User: The target is a bacterial protein containing a TrfB transcriptional repressor domain, and the binder is an antibody Fv.

Target: MTAEQYDALVKLMRGSPDSAGNLAARRVLVDGVSKAEAGRETGASRSTVHLTVKRYIEGYELMKKVFSS

Starting design: VH: EVQLVQSGAEVKKPGASVKVSCKASGYTFTDYYMHWVRQAPGQGLEWIGYIDPDDGDTTYARKFQGRVTMTADTSTSTVYMELSSLRSEDTAVYYCARTVTQLPGDLAYWGQGTLVTVSS VL: DVQVTQSPSSLSASVGDRVTITCRSSQSSPRLKLFITISWYLHKPGKAPQLLIYEDSNRASGVPDRFSGSGSGTDFTLTISSLQPEDFATYYCQQNLGGILTFGQGTKVEIK

Folding the sequences together gives this model.
Amino acid sequence: MTAEQYDALVKLMRGSPDSAGNLAARRVLVDGVSKAEAGRETGASRSTVHLTVKRYIEGYELMKKVFSS
Amino acid sequence: EVQLVQSGAEVKKPGASVKVSCKASGYTFTDYYMHWVRQAPGQGLEWIGYIDPDDGDTTYARKFQGRVTMTADTSTSTVYMELSSLRSEDTAVYYCARTVTQLPGDLAYWGQGTLVTVSS
Amino acid sequence: DVQVTQSPSSLSASVGDRVTITCRSSQSSPRLKLFITISWYLHKPGKAPQLLIYEDSNRASGVPDRFSGSGSGTDFTLTISSLQPEDFATYYCQQNLGGILTFGQGTKVEIK
């Protein structure tokens, strides 16, 4: 996922781009950092990192599914 | 090193079910999606679906919806794929494969394959 | 359902040849095709497939630089700049659309 794609997805889903969860998810989805390392960098809990990453993956996949049908 | 070791070959009759295992090592099991892909004799690769081992969430190809179940056991770092109502056209080599990144897709590491033979 | 078509279905080549394989997605949605990525795999009988290229143009770890991927939207290309003896295999492209994977039918590269 590109930085531009991630940032657009956060806006469309009304996420908080400066939250610890969103900063961690950006590191995972854009920069390929592990969920554990992203949590250490940002102070986000393991569950917060997982749920935030999953939120934006699912939003991305839902958008594709809607437009492909 | 990343390794995916699958269960051994199986012979089944039509109408039966098969459950193939895939034991992962060399990485954090819950960080990466696991996919299943098969190849029937003389055919190309066919995607079956994936599982997120962190929460057990699954996505299946439309063709397999209703016949396939994927599960993950984090205590053993093992993913399972069960295919029910077997037919002769389900004869194939079944592979588990782990993603390159933590996104769902693109398959860097593959198991050795499990031959499933469905014959009357 | 989206189809992924490779061209050619087979080819014959000599060691040292430049080989080009194309991959086309039937996805026509202007918005969704922005999210399509293509991976390329090498497959030899009796072995698991090997990832060569992911996300259109990234070489997988350990893959020689004679392999390159290019393209965008719905049209993608794998290029082998100088074919080696170990490169005779069947090649698959694979569309990735949000984790939904679709394989092409394969391209068999044979020795001339």
């Amino acid at each position: 996922m590109t930085a531009e794609q991630y940032d657009a997805l956060v806006k469309l889903m009304r996420g908080s781009p400066d939250s610890a969860g969103n900063l961690a998810a950006r590191r995972v989805l854009v920069d390929g950092v592990s969920k554990a390392e992203a949590g250490r960098e940002t102070g986000a809990s393991r569950s917060t990192v997982h749920l935030t990453v999953k939120r934006y993956i699912e939003g991305y996949e839902l958008m594709k599914k809607v437009f492909s049908s | 090193e990343v390794q995916l070791v699958q269960s051994g070959a199986e012979v089944k009759k039509p109408g039966a079910s098969v459950k193939v295992s895939c034991k992962a090592s060399g990485y954090t099991f819950t960080d990466y999606y696991m996919h299943w892909v098969r190849q029937a004799p003389g055919q190309g690769l066919e995607w079956i679906g994936y599982i997120d081992p962190d929460d057990g969430d699954t996505t299946y190809a439309r063709k397999f919806q209703g016949r396939v179940t994927m599960t993950a056991d984090t205590s053993t770092s093992t993913v399972y794929m069960e295919l029910s109502s077997l037919r002769s056209e389900d004869t194939a080599v079944y592979y588990c494969a782990r993603t390159v990144t933590q996104l769902p897709g693109d398959l860097a590491y593959w198991g050795q394959g499990t031959l499933v033979t469905v014959s009357s | 359902d989206v189809q992924v078509t490779q061209s050619p279905s087979s080819l014959s080549a000599s060691v040292g040849d430049r080989v080009t394989i194309t991959c086309r997605s039937s996805q026509s949605s202007p918005r969704l095709k922005l999210f399509i990525t293509i991976s390329w795999y090498l497959h030899k009988p009796g072995k698991a497939p090997q990832l060569l290229i992911y996300e259109d143009s990234n070489r997988a770890s350990g893959v020689p630089d004679r392999f390159s991927g290019s393209g965008s939207g719905t049209d993608f290309t794998l290029t082998i700049s100088s074919l080696q003896p170990e490169d005779f295999a069947t090649y698959y492209c694979q569309q990735n659309l949000g984790g939904i994977l679709t394989f092409g039918q394969g391209t068999k590269v044979e020795i001339k």

Where is the site?

Expert: It is mostly helical, with a basic patch (K35, R46, H50, K54), a region around V28 to S34, and a helix face from I57 to S68. I label binder residues heavy or light, numbered sequentially along each chain; the others are the target's. All structures and binding changes here are computed, not measured in a lab.

User: The first step is heavy D54S, heavy D55G and light G99Q. In CDR-H2, heavy D54 forms salt bridges with K35 and R46, heavy D55 pairs with K54, and both hydrogen-bond to H50. Light G99 grazes E61. Do the mutations reduce affinity?

Expert: Yes, predicted affinity falls, and no reliable pose emerges. Losing acids that complement the basic patch is a likely cause.

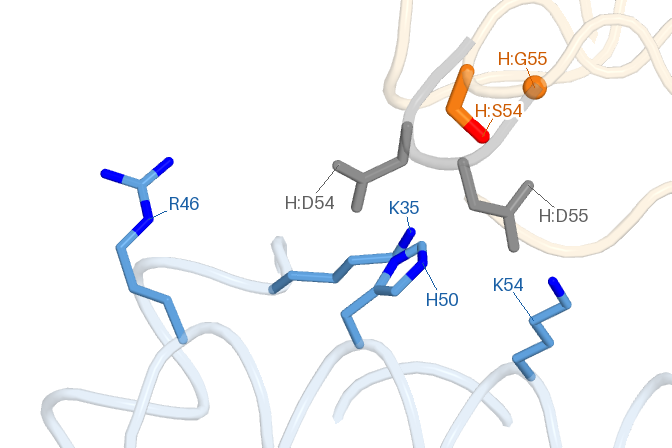
Heavy D54S and D55G, with old side chains gray, new ones orange, and target K35, R46, H50 and K54 blue. Dashes in these pictures mark polar contacts in a single prediction; the text follows the consensus of the predictions, so the two can differ.

User: Next are heavy Q102R and light R31S. The CDR-H3 glutamine rests on V28 and S34 and hydrogen-bonds to the backbone of V33 and K35; the CDR-L1 arginine lies against F67. Stronger or weaker than the running best?

Expert: Weaker, by prediction. Its placement is uncertain, so contacts cannot tell us which mutation matters.

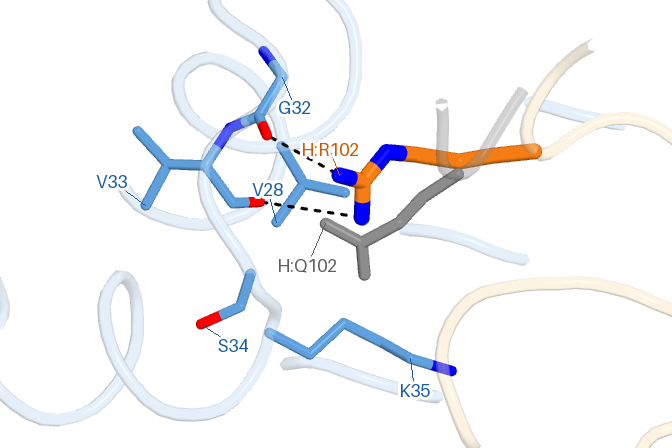
Heavy Q102R beside target V28 and G32 to K35.

User: Heavy Y50 hydrogen-bonds to E61, heavy D52 pairs with K54, and light L32 touches K64, F67 and S68. Do heavy Y50N, heavy D52Q and light L32F weaken or strengthen the grip?

Expert: They weaken the modelled grip, leaving the pose unsettled. Glutamine cannot keep the salt bridge, and asparagine may fall short of E61.

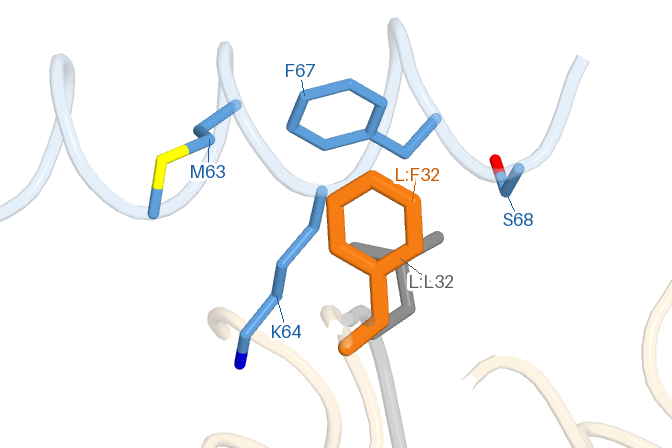
Light L32F, overlaid on the earlier pose, near target M63, K64, F67 and S68.

User: Heavy L103 sits against L29 and I57, and light R31 against F67. Rate heavy L103T with light R31L as positive, negative or null for affinity.

Expert: Negative, as computed, with no dependable pose. The smaller, more polar threonine probably covers that hydrophobic surface less well.

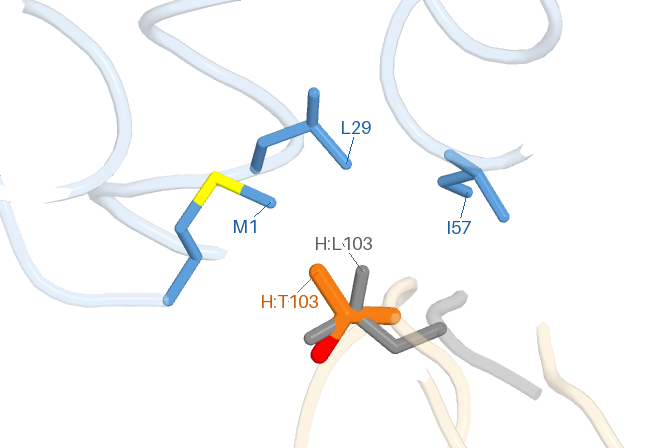
Heavy L103T with target M1, L29 and I57.

User: Heavy D52G and light L32V alter a salt-bridge partner of K54 and the leucine on K64, F67 and S68. Claim: this variant and the running best bind about equally. True or false?

Expert: False; it is predicted to bind worse. Its contacts are unresolved, but lost charge, a looser CDR-H2 or valine's shorter reach could contribute.

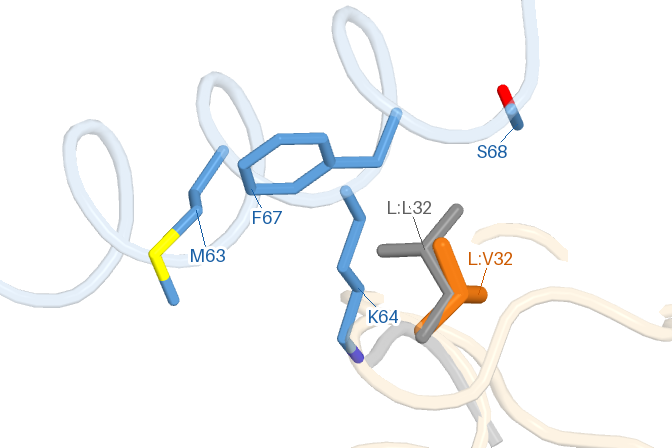
Light L32V, overlaid on the earlier pose, near target M63, K64, F67 and S68.

User: Heavy D57 pairs with K54 but lies near the like-charged E58. Light S29 grazes F67, and light L97 leans on K64. Do heavy D57W, light S29V and light L97I reduce affinity?

Expert: Yes, expected affinity drops, and the binder has no clear placement. Losing the K54 salt bridge may outweigh any relief of repulsion from E58.

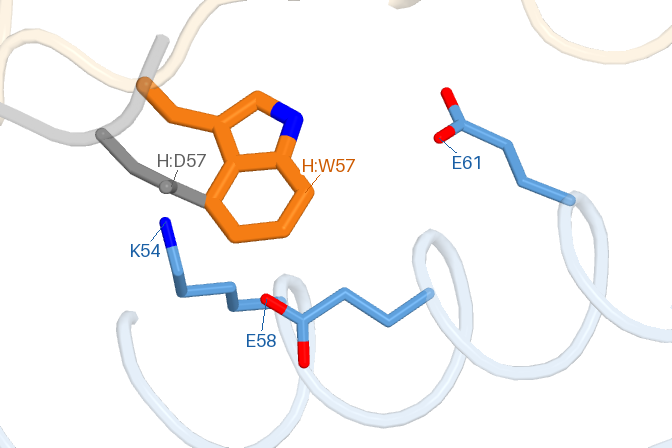
Heavy D57W with target K54, E58 and E61.

User: Take heavy D31Y, where the CDR-H1 aspartate touches K35, and heavy D52E, at the K54 salt bridge. Is this a stronger binder or a weaker one?

Expert: A weaker one in the prediction, without a trustworthy pose. Glutamate keeps the charge, so its extra length may matter, or tyrosine may fit poorly beside K35.

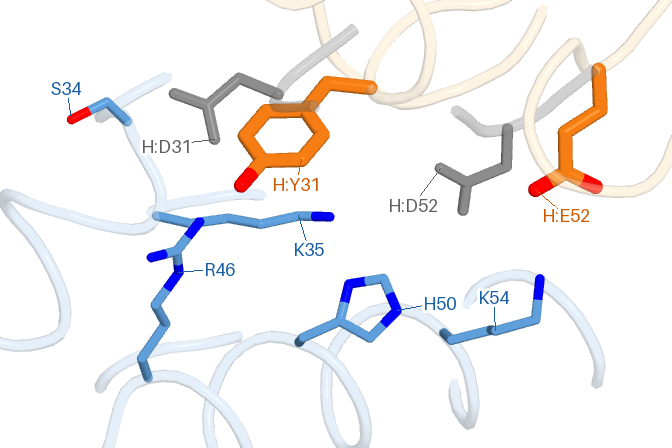
Heavy D31Y and D52E with target S34, K35, R46, H50 and K54.

User: Heavy Y50E, D54L and D57S change the residues meeting E61, the K35, R46 and H50 cluster, and K54, respectively. Does the grip weaken or strengthen?

Expert: It is predicted to weaken. The pose is unclear, but removing acids from the basic patch while adding one near E61 plausibly spoils the charge match.

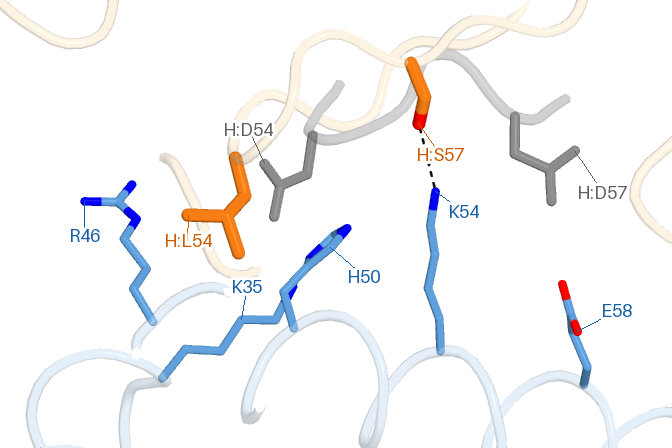
Heavy D54L and D57S with target K35, R46, H50, K54 and E58.

User: Light R31 rests on F67, while light N96 in CDR-L3 has no stable contact. Rate light R31S with light N96F: positive, negative or null?

Expert: Strongly positive for predicted affinity, and this becomes the running best. Light F96 packs against E61, while light S31 only brushes S68. Light Q27 gains contact with S68, light L97 with K65, and the light G98 backbone hydrogen-bonds to E61. The ring may fill a gap and settle CDR-L3 against the helix, though neither mutation is tested alone.

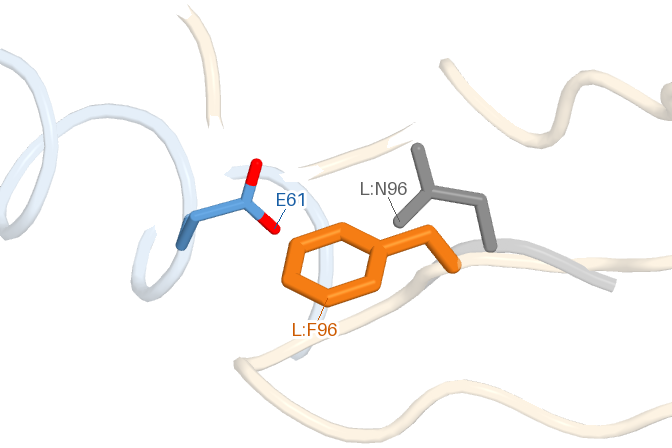
Light N96F beside target E61, with the old binder overlaid on the new pose.

User: With both carried forward, consider heavy D55R and light G98S. The aspartate engages H50 and K54, and the glycine makes that backbone bond to E61. True or false: binding stays about equal?

Expert: False; predicted binding is far worse, with no reliable pose. Arginine probably repels K54, and serine may disfavor a backbone shape that glycine allows.

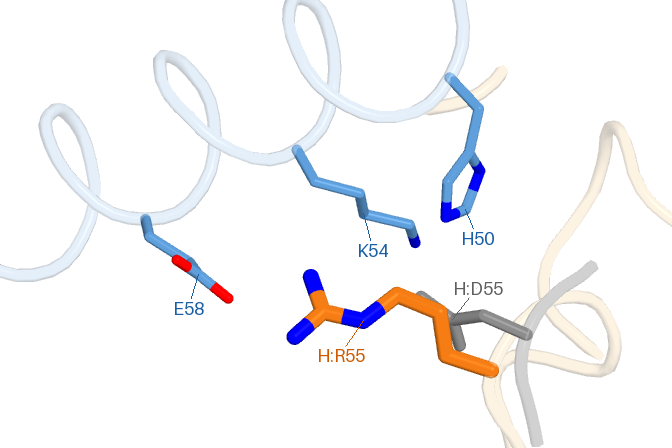
Heavy D55R with target H50, K54 and E58.

User: Heavy D55Y and light G98V change those same partners of H50, K54 and E61, while heavy P104A replaces a proline on I57. Do they reduce affinity?

Expert: Yes, computed affinity falls sharply, and the pose is undetermined. As in the previous step, losing the acid or the glycine could explain it; alanine may also loosen CDR-H3.

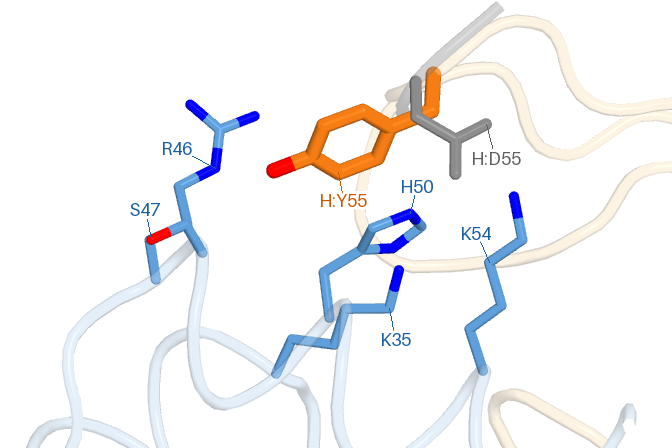
Heavy D55Y with target K35, R46, S47, H50 and K54.

User: Heavy Q102 now touches V28 and hydrogen-bonds to the backbone of G32 and V33; light S29 has no lasting contact. Do heavy Q102S and light S29N make a stronger or weaker binder?

Expert: A far weaker one, by prediction. Heavy S102 only grazes V28 and I57, and light N29 brushes F67. Light G99 gains a backbone bond to E61, but light L97 loses K65. Serine seems too short to reach the target's loop backbone.

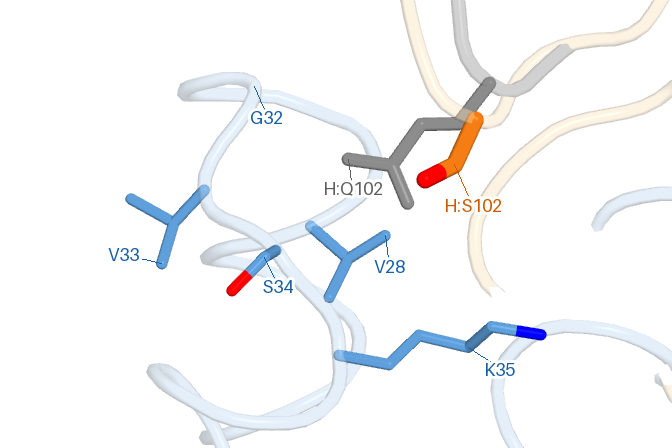
Heavy Q102S beside target V28 and G32 to K35.

User: Next are heavy Q102R, light P30S and light I36D. The glutamine meets V28, G32 and V33, the proline has no consistent contact, and the isoleucine touches S68. Does the grip weaken or strengthen?

Expert: The modelled grip strengthens, making this the running best. Heavy R102 keeps the glutamine's contacts, and neither new light residue steadily touches the target. Heavy P104 gains E61, while light Q27 loses S68 and light G98 loses its bond to E61.

These contacts do not clearly explain the gain. Heavy Q102R also appears in the second step's weaker variant, so its effect may depend on its surroundings, or the light mutations may be responsible.

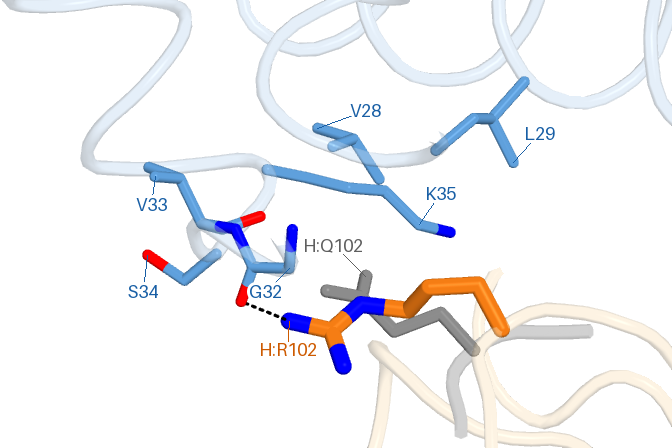
Heavy Q102R beside target V28, L29 and G32 to K35.

User: In that design, heavy R102 holds V28, G32 and V33, and light S29 bonds backbone to backbone with S68. Light F96 lies on E61, its backbone bonded to K64. Rate heavy R102A, light S29L and light F96H: positive, negative or null?

Expert: Negative, as predicted. Heavy A102 merely skims V28, L29 and I57. Light L29 touches S68, and light H96 keeps E61 and hydrogen-bonds to K64. Light L34 gains a backbone bond to Q5, while light L97 loses K65. As with serine, a short side chain at heavy 102 gives up the loop bonds, which may explain the decline.

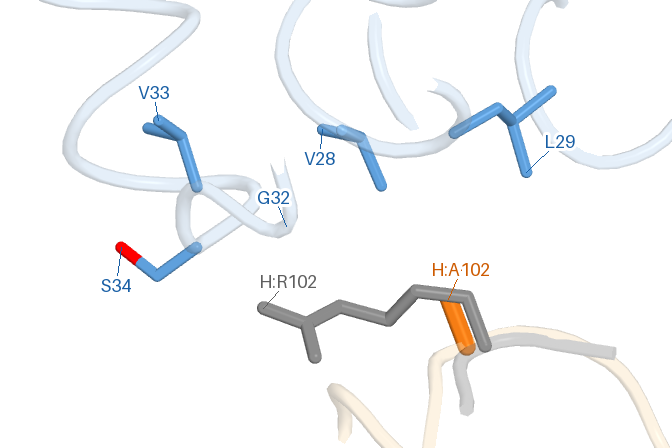
Heavy R102A beside target V28, L29 and G32 to S34.

User: Heavy P104A and light F96L replace the proline on I57 and E61 and the phenylalanine meeting E61 and K64. Claim: this variant binds about as well as the running best. True or false?

Expert: False; it is expected to bind far worse, and no convincing pose emerges. Both rings border E61, so replacing them together may undo the packing there.

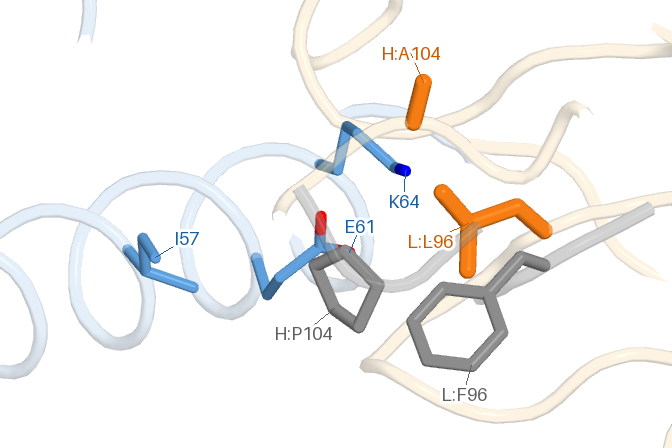
Light F96L and heavy P104A, overlaid on the earlier pose, with target I57, E61 and K64.

User: Which design is best overall?

Expert: The one carrying heavy Q102R and light P30S, R31S, I36D and N96F. It has a confidently modelled interface and is predicted to bind far better than the start.

Final design: VH: EVQLVQSGAEVKKPGASVKVSCKASGYTFTDYYMHWVRQAPGQGLEWIGYIDPDDGDTTYARKFQGRVTMTADTSTSTVYMELSSLRSEDTAVYYCARTVTRLPGDLAYWGQGTLVTVSS VL: DVQVTQSPSSLSASVGDRVTITCRSSQSSSSLKLFDTISWYLHKPGKAPQLLIYEDSNRASGVPDRFSGSGSGTDFTLTISSLQPEDFATYYCQQFLGGILTFGQGTKVEIK

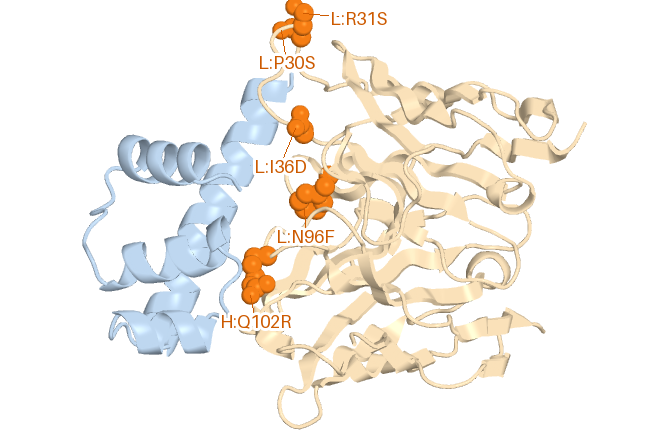
The final complex, with the target pale blue, the binder pale orange and side chains that differ from the start as orange spheres.

User: What does this target want from a binder?

Expert: The predictions favor aspartates at heavy 52, 54, 55 and 57, facing K35, R46, H50 and K54. At heavy 102 they favor a long hydrogen-bond donor, glutamine or arginine, that reaches the backbone of G32 and V33.

Along the helix they favor hydrophobic packing: heavy Y33, L103 and P104 around I57, light F96 on E61, light F35 across Y60, M63, K64 and F67, and light L97 on K64, K65 and S68. Even charged target residues offer carbon surfaces to pack against.

Because every step combines mutations, preferences at single positions remain inferences. The predictions argue against stripping or reversing the CDR-H2 charges, shortening heavy 102, making heavy 103 polar, adding a side chain at light G98, or replacing heavy P104 and light F96 together.